# A helical minibinder against 6-carboxy-5,6,7,8-tetrahydropterin synthase

A phenylalanine stands out from a helix of this *Lactobacillus* enzyme, with valines and asparagines close by. The starting design, a 92-residue minibinder, lays its first two helices against this patch. All structures and outcomes here come from computation, not from an assay.

Target sequence: MEKGRGSYKIISFLNAFTTFRMGNHIGSRNANTFEITCYIQTTKNFVTFSELEDAVNNVVRSLTDKDLNMLPKFANKDFSVEILTEYLAVMINNELFVNGNRLVKIEVAQSPTKIFCLDFE

Starting binder sequence: SEEEEEEEIRELQYEIKLLMKKFMDKHMDEYSFEDKMRMFEIMLEVLEALEENGKDGIDDAIDLVDELMEDADPDFKDLLRKVKKVLRRYRR

Structure prediction before any mutation:
Amino acid sequence: MEKGRGSYKIISFLNAFTTFRMGNHIGSRNANTFEITCYIQTTKNFVTFSELEDAVNNVVRSLTDKDLNMLPKFANKDFSVEILTEYLAVMINNELFVNGNRLVKIEVAQSPTKIFCLDFE
Amino acid sequence: SEEEEEEEIRELQYEIKLLMKKFMDKHMDEYSFEDKMRMFEIMLEVLEALEENGKDGIDDAIDLVDELMEDADPDFKDLLRKVKKVLRRYRR
Repeated sequence: MEKGRGSYKIISFLNAFTTFRMGNHIGSRNANTFEITCYIQTTKNFVTFSELEDAVNNVVRSLTDKDLNMLPKFANKDFSVEILTEYLAVMINNELFVNGNRLVKIEVAQSPTKIFCLDFE
Repeated sequence: SEEEEEEEIRELQYEIKLLMKKFMDKHMDEYSFEDKMRMFEIMLEVLEALEENGKDGIDDAIDLVDELMEDADPDFKDLLRKVKKVLRRYRR
């Protein structure tokens, strides 16, 4: 594949709630700030950071301030950062693809020391 | 002309990108993560062949699409048929 020059790095923050579940017990609702780092390549000669930020943030805003365990796409699941990361990867790549961009790596930090990473190169 | 061929290839690539966008918007929840990422990879292969080879890459893209249609489920096969139809429209 002919690629653009280098990779672009976009960082965004998702403020969302999770509700811990253990068997039949519904635990406390927790507020989270997930740090989402996207590494993006383009096939175009020129792309702006605004274009890339818009694609990422359109997805992030769709989840902001929601309880992720209660969303239909995560319903009946043991929510995990891995599942969130997979969902974000597909949704962000879908937003990027129409403009000739692609997600090549994504990192989702549950906390500064607990980070799940997917690499698509 | 070379400029006219380049513009036609960009138009072809754009049509394929729109087809993929519409497909994902409609069917995203119906496929596994791995299948969706593979579908993106497939479409990127098609787009790359066109970028590198222009119209000479169309037959290779059609061959890839035909191979994939043999085992595709009905919804993905419908996408692939639409992609093939667009590719044929731009074939020499």

That phenylalanine is the target's Phe97, initially surrounded by the binder's Lys17 and Met20 from helix 1 and Phe40, Met43, Leu44 and Leu47 from helix 2. Earlier along the same target helix lie Glu86, Ala89, Val90, Met91, Asn93, Asn94 and Glu95. Each mutant is made from the running best and compared with it, and replacements always refer to the binder.

## The flanks and center of the site

The first mutant, Lys17Arg with Phe33Ser, outperforms the starting design in silico by a large margin. Lys17 rests against target Phe97 and Val98. Arginine keeps that packing, reaches Gly100 and hydrogen-bonds to the Phe97 backbone, a good use of a guanidinium near a helix end, where carbonyls are often free.

On helix 2, Ser33 retains target Glu86 but gives up the phenylalanine's contacts with Ala89, Val90, Leu118 and Phe120. Binder Met37 now reaches target Val90 and Asn93, while binder Glu48 loses a hydrogen bond to the target's N-terminal backbone. Either replacement could account for the gain, and both are carried forward in the new running best.

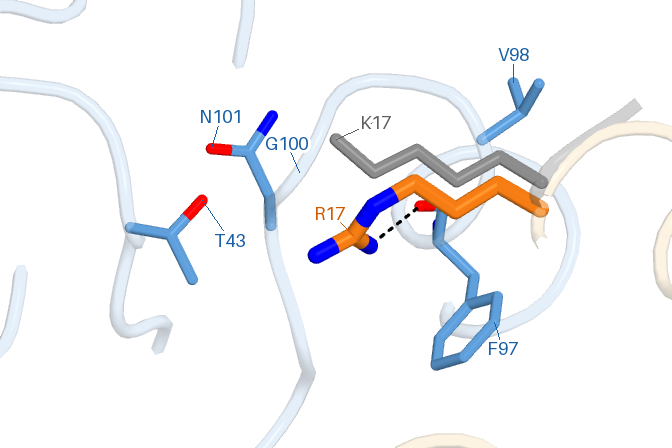
Lys17Arg beside target Phe97, Val98 and Gly100, with the old side chain in gray, the new one in orange and target residues in blue. Dashes in these pictures mark polar contacts in a single prediction; a bond that most other predictions lack is treated as absent in the text.

Phe40Ala with Met43Ile is predicted to be severely damaging. In the running best, Phe40 spans target Asn93, Asn94 and Phe97, and Met43 also leans on Phe97. The mutant cannot be placed reliably on the target. Alanine probably leaves a hollow in the middle of the interface, although the branched isoleucine may contribute too.

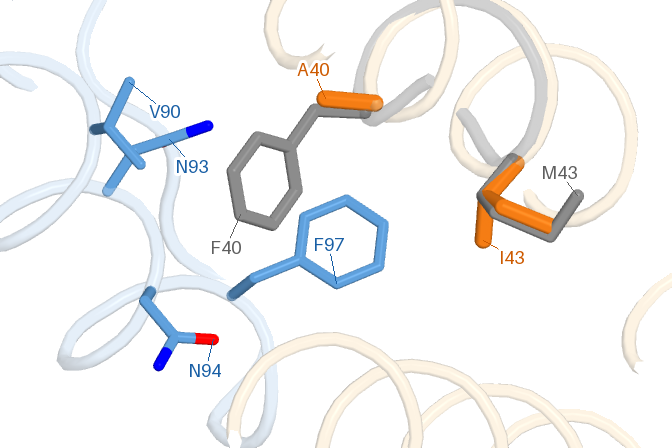
Phe40Ala and Met43Ile, laid onto the running best's pose, near target Val90, Asn93, Asn94 and Phe97.

With Met28Pro, Phe40Trp and Glu41Asp, predicted binding is essentially unchanged, and the running best stands. The larger indole keeps the old ring's partners and extends to target Val90, which binder Met37 no longer contacts. In the connecting loop, Pro28 gives up methionine's hold on target Val90, Met91 and Asn94, and Asp41 loses a marginal contact with target Phe120. Gains and losses may cancel, or each may matter little.

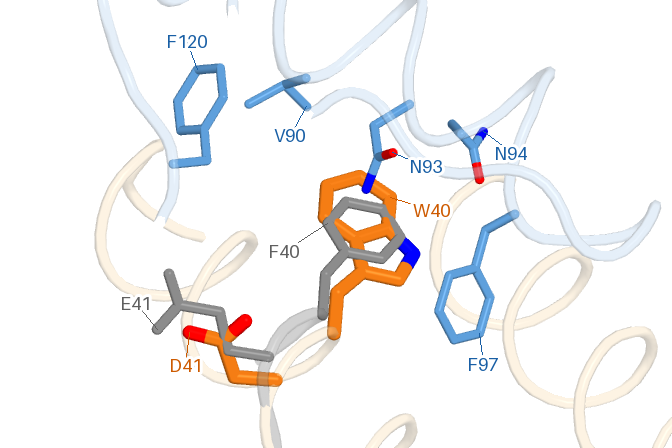
Phe40Trp and Glu41Asp with target Val90, Asn93, Asn94, Phe97 and Phe120.

## Around target Asn94 and Phe97

The Met24Asn and Leu47Ile mutant is far less likely to bind, by the model. Asn24, on helix 1, stays against target Asn94 and even adds a hydrogen bond, while Ile47 still meets target Phe97. The contacts do not explain the drop. One possibility is that both residues, being poorer helix formers than those they replace, weaken the scaffold.

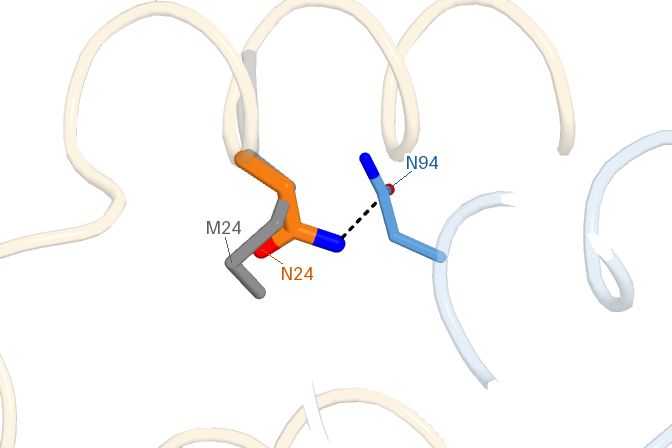
Met24Asn next to target Asn94.

Combining Met28Lys and Leu44Ala sharply reduces predicted binding. Lysine does not keep methionine's contacts with target Val90, Met91 and Asn94. Leu44 lies against target Arg102, whereas alanine only grazes Arg102 and Phe97, and binder Arg17 loses its backbone hydrogen bond. Since the Pro28 mutant tolerated the same loss of loop contacts, the shortened residue 44 or the new charge is the likelier cause.

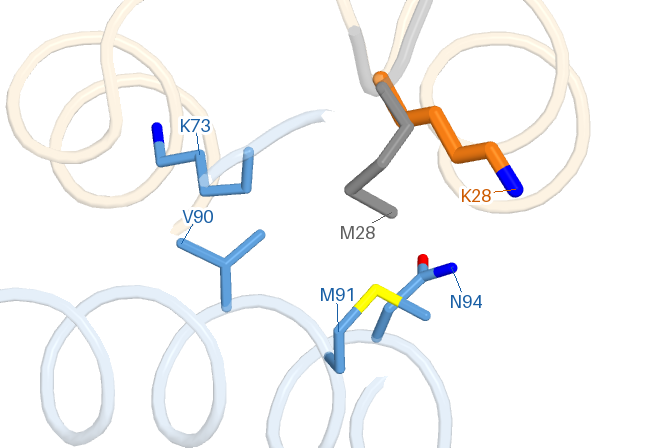
Met28Lys with target Lys73, Val90, Met91 and Asn94.

Lys21Ala with Leu44Ile underperforms heavily in silico. Lys21, on helix 1, lays its aliphatic stem against target Val98 and forms a salt bridge with Glu95. Alanine loses the charge pair and only brushes Val98 and Asn94. Ile44 keeps target Arg102 and also contacts Phe97, so the visible loss is at position 21, though a cost from isoleucine's shape cannot be excluded.

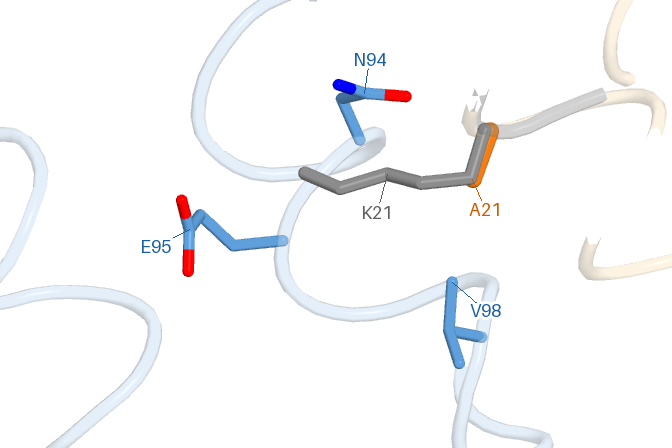
Lys21Ala facing target Asn94, Glu95 and Val98.

Predicted binding is reduced for Met20Phe with Asp29Ser. Phe20 meets target Phe97 just as methionine does, and Ser29, in the loop, loses a faint contact with target Lys73. Along helix 2, Ser33 comes away from target Glu86 and Met37 from target Asn93. The rigid ring may shift how the helices sit, or the loop may miss its negative charge near the lysine.

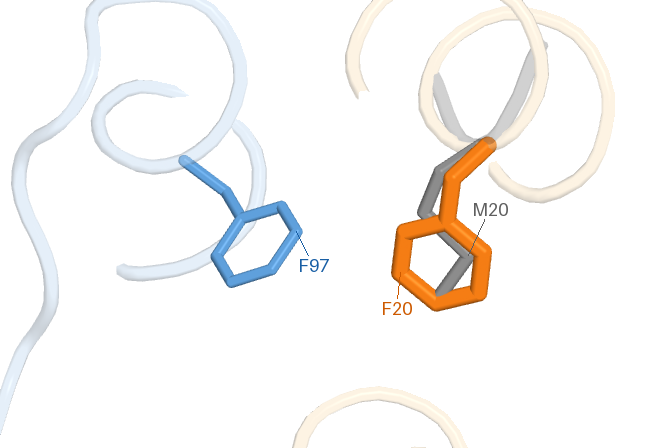
Met20Phe against target Phe97.

Asp25Ser together with Leu47Gln is predicted to do major damage. Asp25, late in helix 1, hydrogen-bonds to target Asn94, which the shorter serine scarcely reaches. Polar Gln47 abandons leucine's contact with target Phe97, and the hydrogen bond from binder Arg17 disappears as well. Polar anchoring and hydrophobic cover are lost together, so their costs cannot be separated.

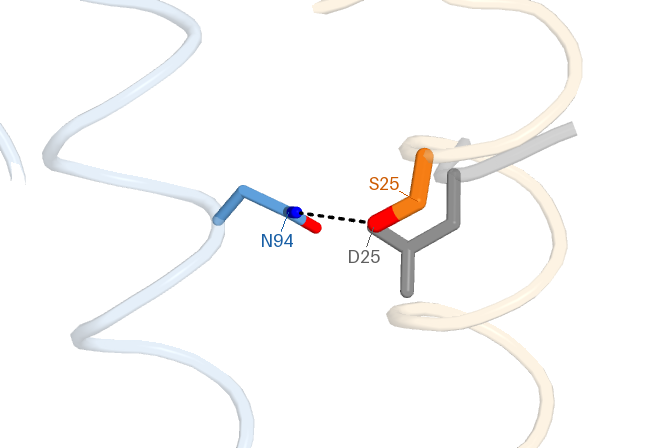
Asp25Ser beside target Asn94.

## The connecting loop and the face toward target Val90

A mutant carrying Met28Pro, Glu41Asp and Leu44Ala underperforms in silico. Proline again gives up target Val90, Met91 and Asn94, while Asp41 stays at the fringe of target Phe120. Ala44 exchanges leucine's packing against target Arg102 for glancing contacts with Arg102 and Phe97. The same Pro28 and Asp41 were tolerated alongside Trp40 and Leu44, which suggests that the leucine matters, that the tryptophan was compensating, or both.

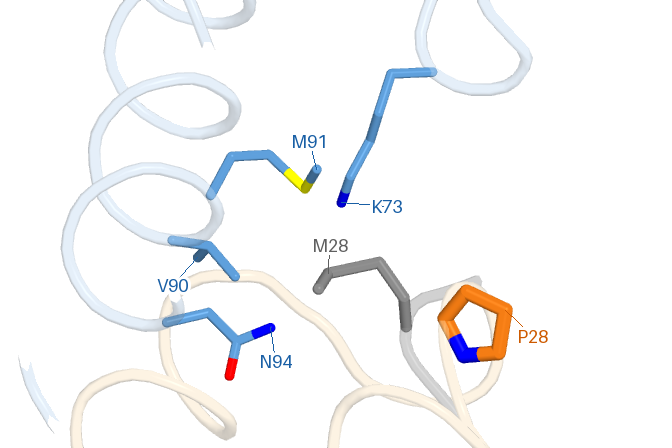
Met28Pro near target Lys73, Val90, Met91 and Asn94.

Asp25Ser with Met37Glu makes binding much less likely, by the model. No dependable bound arrangement emerges. In the running best, Met37 covers target Val90, Asn93 and Phe120, a largely nonpolar surface where a carboxylate would be costly to bury. Serine also removes the aspartate that bonds to target Asn94, and both changes may contribute.

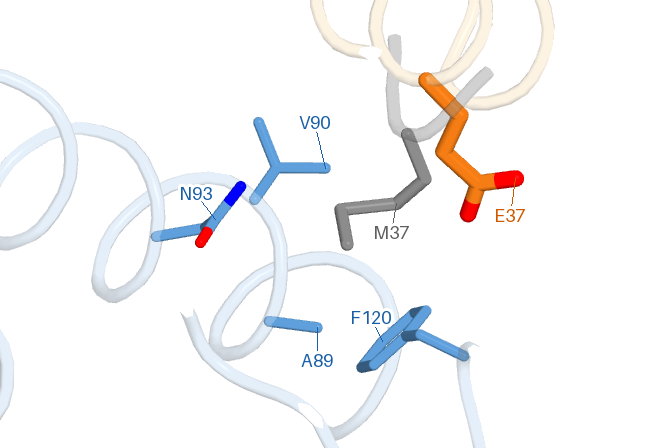
Met37Glu with target Ala89, Val90, Asn93 and Phe120.

## The rim at target Phe97 and Val98

For Tyr14Lys with Arg17Leu, predicted binding falls steeply. The mutant's position on the target is uncertain, so only the old contacts can guide us. Tyr14 merely skims target Val98, whereas Arg17 lies along Phe97, Val98 and Gly100 and bonds to the Phe97 backbone. Leucine has neither that reach nor a side-chain donor, making it the stronger suspect.

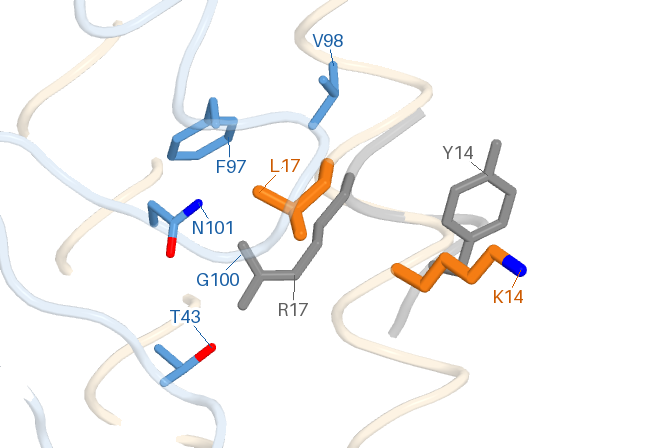
Arg17Leu and Tyr14Lys near target Thr43, Phe97, Val98 and Gly100.

The Met28Gln and Leu47Arg mutant falls far short of the running best in silico. It too has no trustworthy placement. Glutamine replaces the methionine lying against target Val90, Met91 and Asn94, and arginine brings a charge to where leucine covers target Phe97. Given that Pro28 was once tolerated, disruption of the hydrophobic cluster at position 47 seems the more plausible cause.

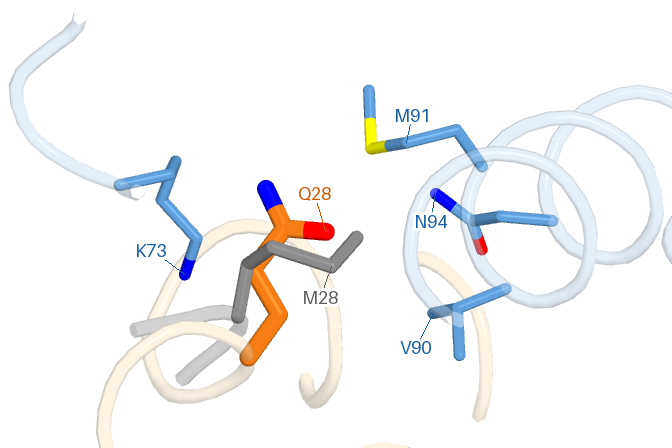
Met28Gln, superposed on the running best's pose, with target Lys73, Val90, Met91 and Asn94.

Tyr14Arg with Leu47Phe is predicted to be damaging. Arg14 loses tyrosine's slight contact with target Val98, and Phe47 keeps leucine's contact with target Phe97. These small differences do not readily explain the result, though a bulkier ring may fit the cluster less well.

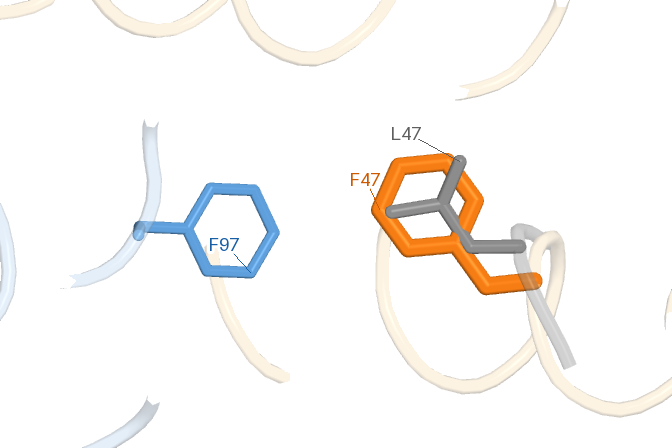
Leu47Phe beside target Phe97.

Arg17Ile with Glu41Leu greatly reduces predicted binding. Isoleucine still contacts target Phe97 and Val98 but loses Gly100 and the backbone hydrogen bond, while Leu41 only brushes target Arg102 and Phe120. Further along helix 1, Lys21 loses its salt bridge to target Glu95, and Met24 and Asp25 let go of target Asn94. The arginine may therefore help seat the whole helix.

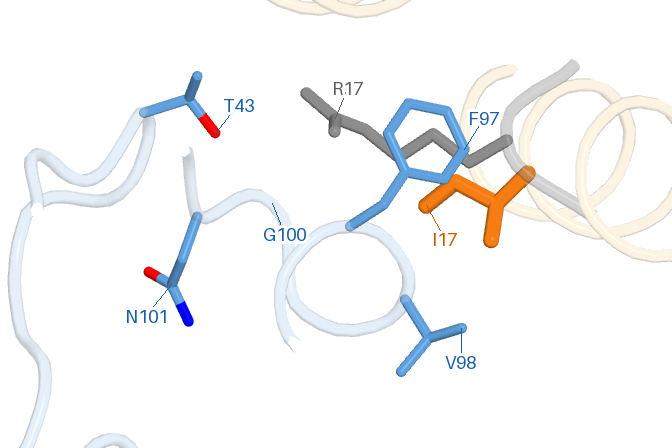
Arg17Ile with target Thr43, Phe97, Val98 and Gly100.

By the model, Arg17Leu with Leu18Lys is far less likely to bind. The complex cannot be modelled with confidence. Leu18 has only a passing contact with target Val98, so the more evident loss is again arginine's bond to the target Phe97 backbone. Every mutant with an aliphatic residue at 17 has fared much worse, each with an accompanying replacement.

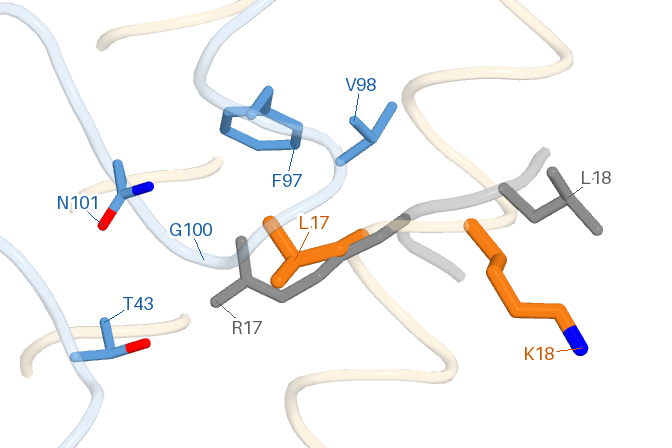
Arg17Leu and Leu18Lys near target Thr43, Phe97, Val98 and Gly100.

## The surface from target Ala89 to Asn94

Glu5Asp, Met37Phe and Phe40Trp together are predicted to be advantageous. Residue 5 has no lasting target contact in either form. Phe37 keeps methionine's partners, target Val90, Asn93 and Phe120, and adds Ala89. Trp40 again adds target Val90 to Asn93, Asn94 and Phe97. Binder Arg17 gains a hydrogen bond to target Thr43, while binder Met24 loosens from target Asn94 and Ser33 from target Glu86.

The neighboring aromatics plausibly cover this surface more fully, but the earlier Trp40 mutant was neutral, so the gain belongs to the combination. All three replacements pass into the new running best.

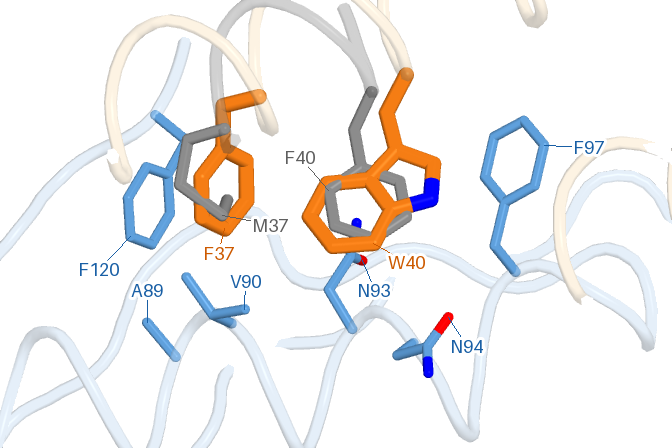
Met37Phe and Phe40Trp over target Ala89, Val90, Asn93, Asn94, Phe97 and Phe120.

Predicted binding is improved by Met24Val with Lys36Phe. Valine settles against target Asn94, which methionine now only grazes. Phe36 takes over lysine's contact with target Val90, offering a nonpolar ring that probably suits the valine better.

Elsewhere, the backbone of binder Tyr31 hydrogen-bonds to target Lys73, Ser33 regains target Glu86, and Leu44 contacts target Phe97. Arg17 loses its bond to target Thr43, and binder Lys21 and Met28 leave target Asn94. Both replacements are kept, their separate contributions unresolved.

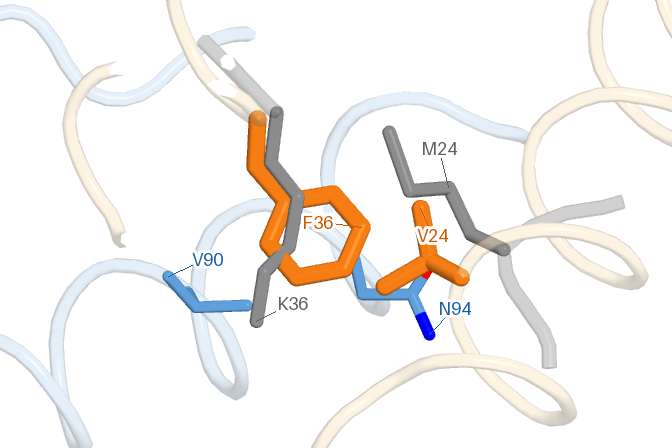
Lys36Phe and Met24Val with target Val90 and Asn94.

## What the target asks of a binder

The best design overall carries Glu5Asp, Lys17Arg, Met24Val, Phe33Ser, Lys36Phe, Met37Phe and Phe40Trp. It far outperforms the start in silico, and its interface is modelled with confidence.

Final binder sequence: SEEEDEEEIRELQYEIRLLMKKFVDKHMDEYSSEDFFRMWEIMLEVLEALEENGKDGIDDAIDLVDELMEDADPDFKDLLRKVKKVLRRYRR

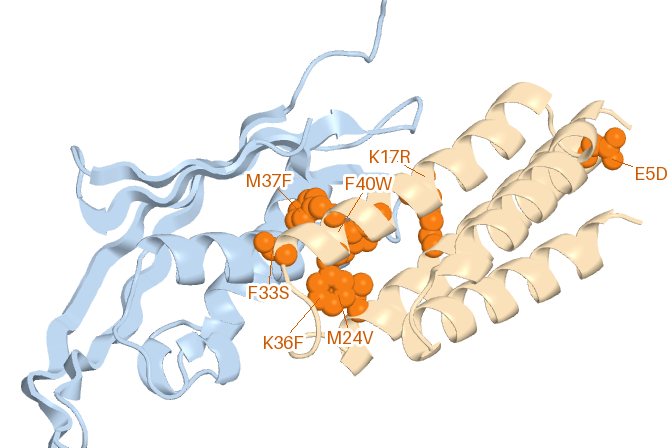
The final complex, with the target in pale blue, the binder in pale orange and side chains that differ from the start as orange spheres.

The predictions favor a hydrophobic cradle for target Phe97, built from binder Met20, Trp40, Met43, Leu44 and Leu47. Over target Val90 and its neighbors they favor aromatics at binder positions 36, 37 and 40, with a small serine accepted at 33 and a nonpolar residue at 24 against target Asn94. Along helix 1 they favor polar anchors: Arg17 to the target Phe97 backbone, Lys21 to target Glu95 and Asp25 to target Asn94.

Since replacements always came in groups, the cautions are inferences. The predictions argue against aliphatic residues at 17, shortening 21, 25, 40 or 44, an acid at 37, and polar or charged residues at 47. Even hydrophobic exchanges at 20, 43, 44 and 47 appear only in mutants that underperform, so the modelled cradle around Phe97 seems to need the right shape as well as nonpolar side chains.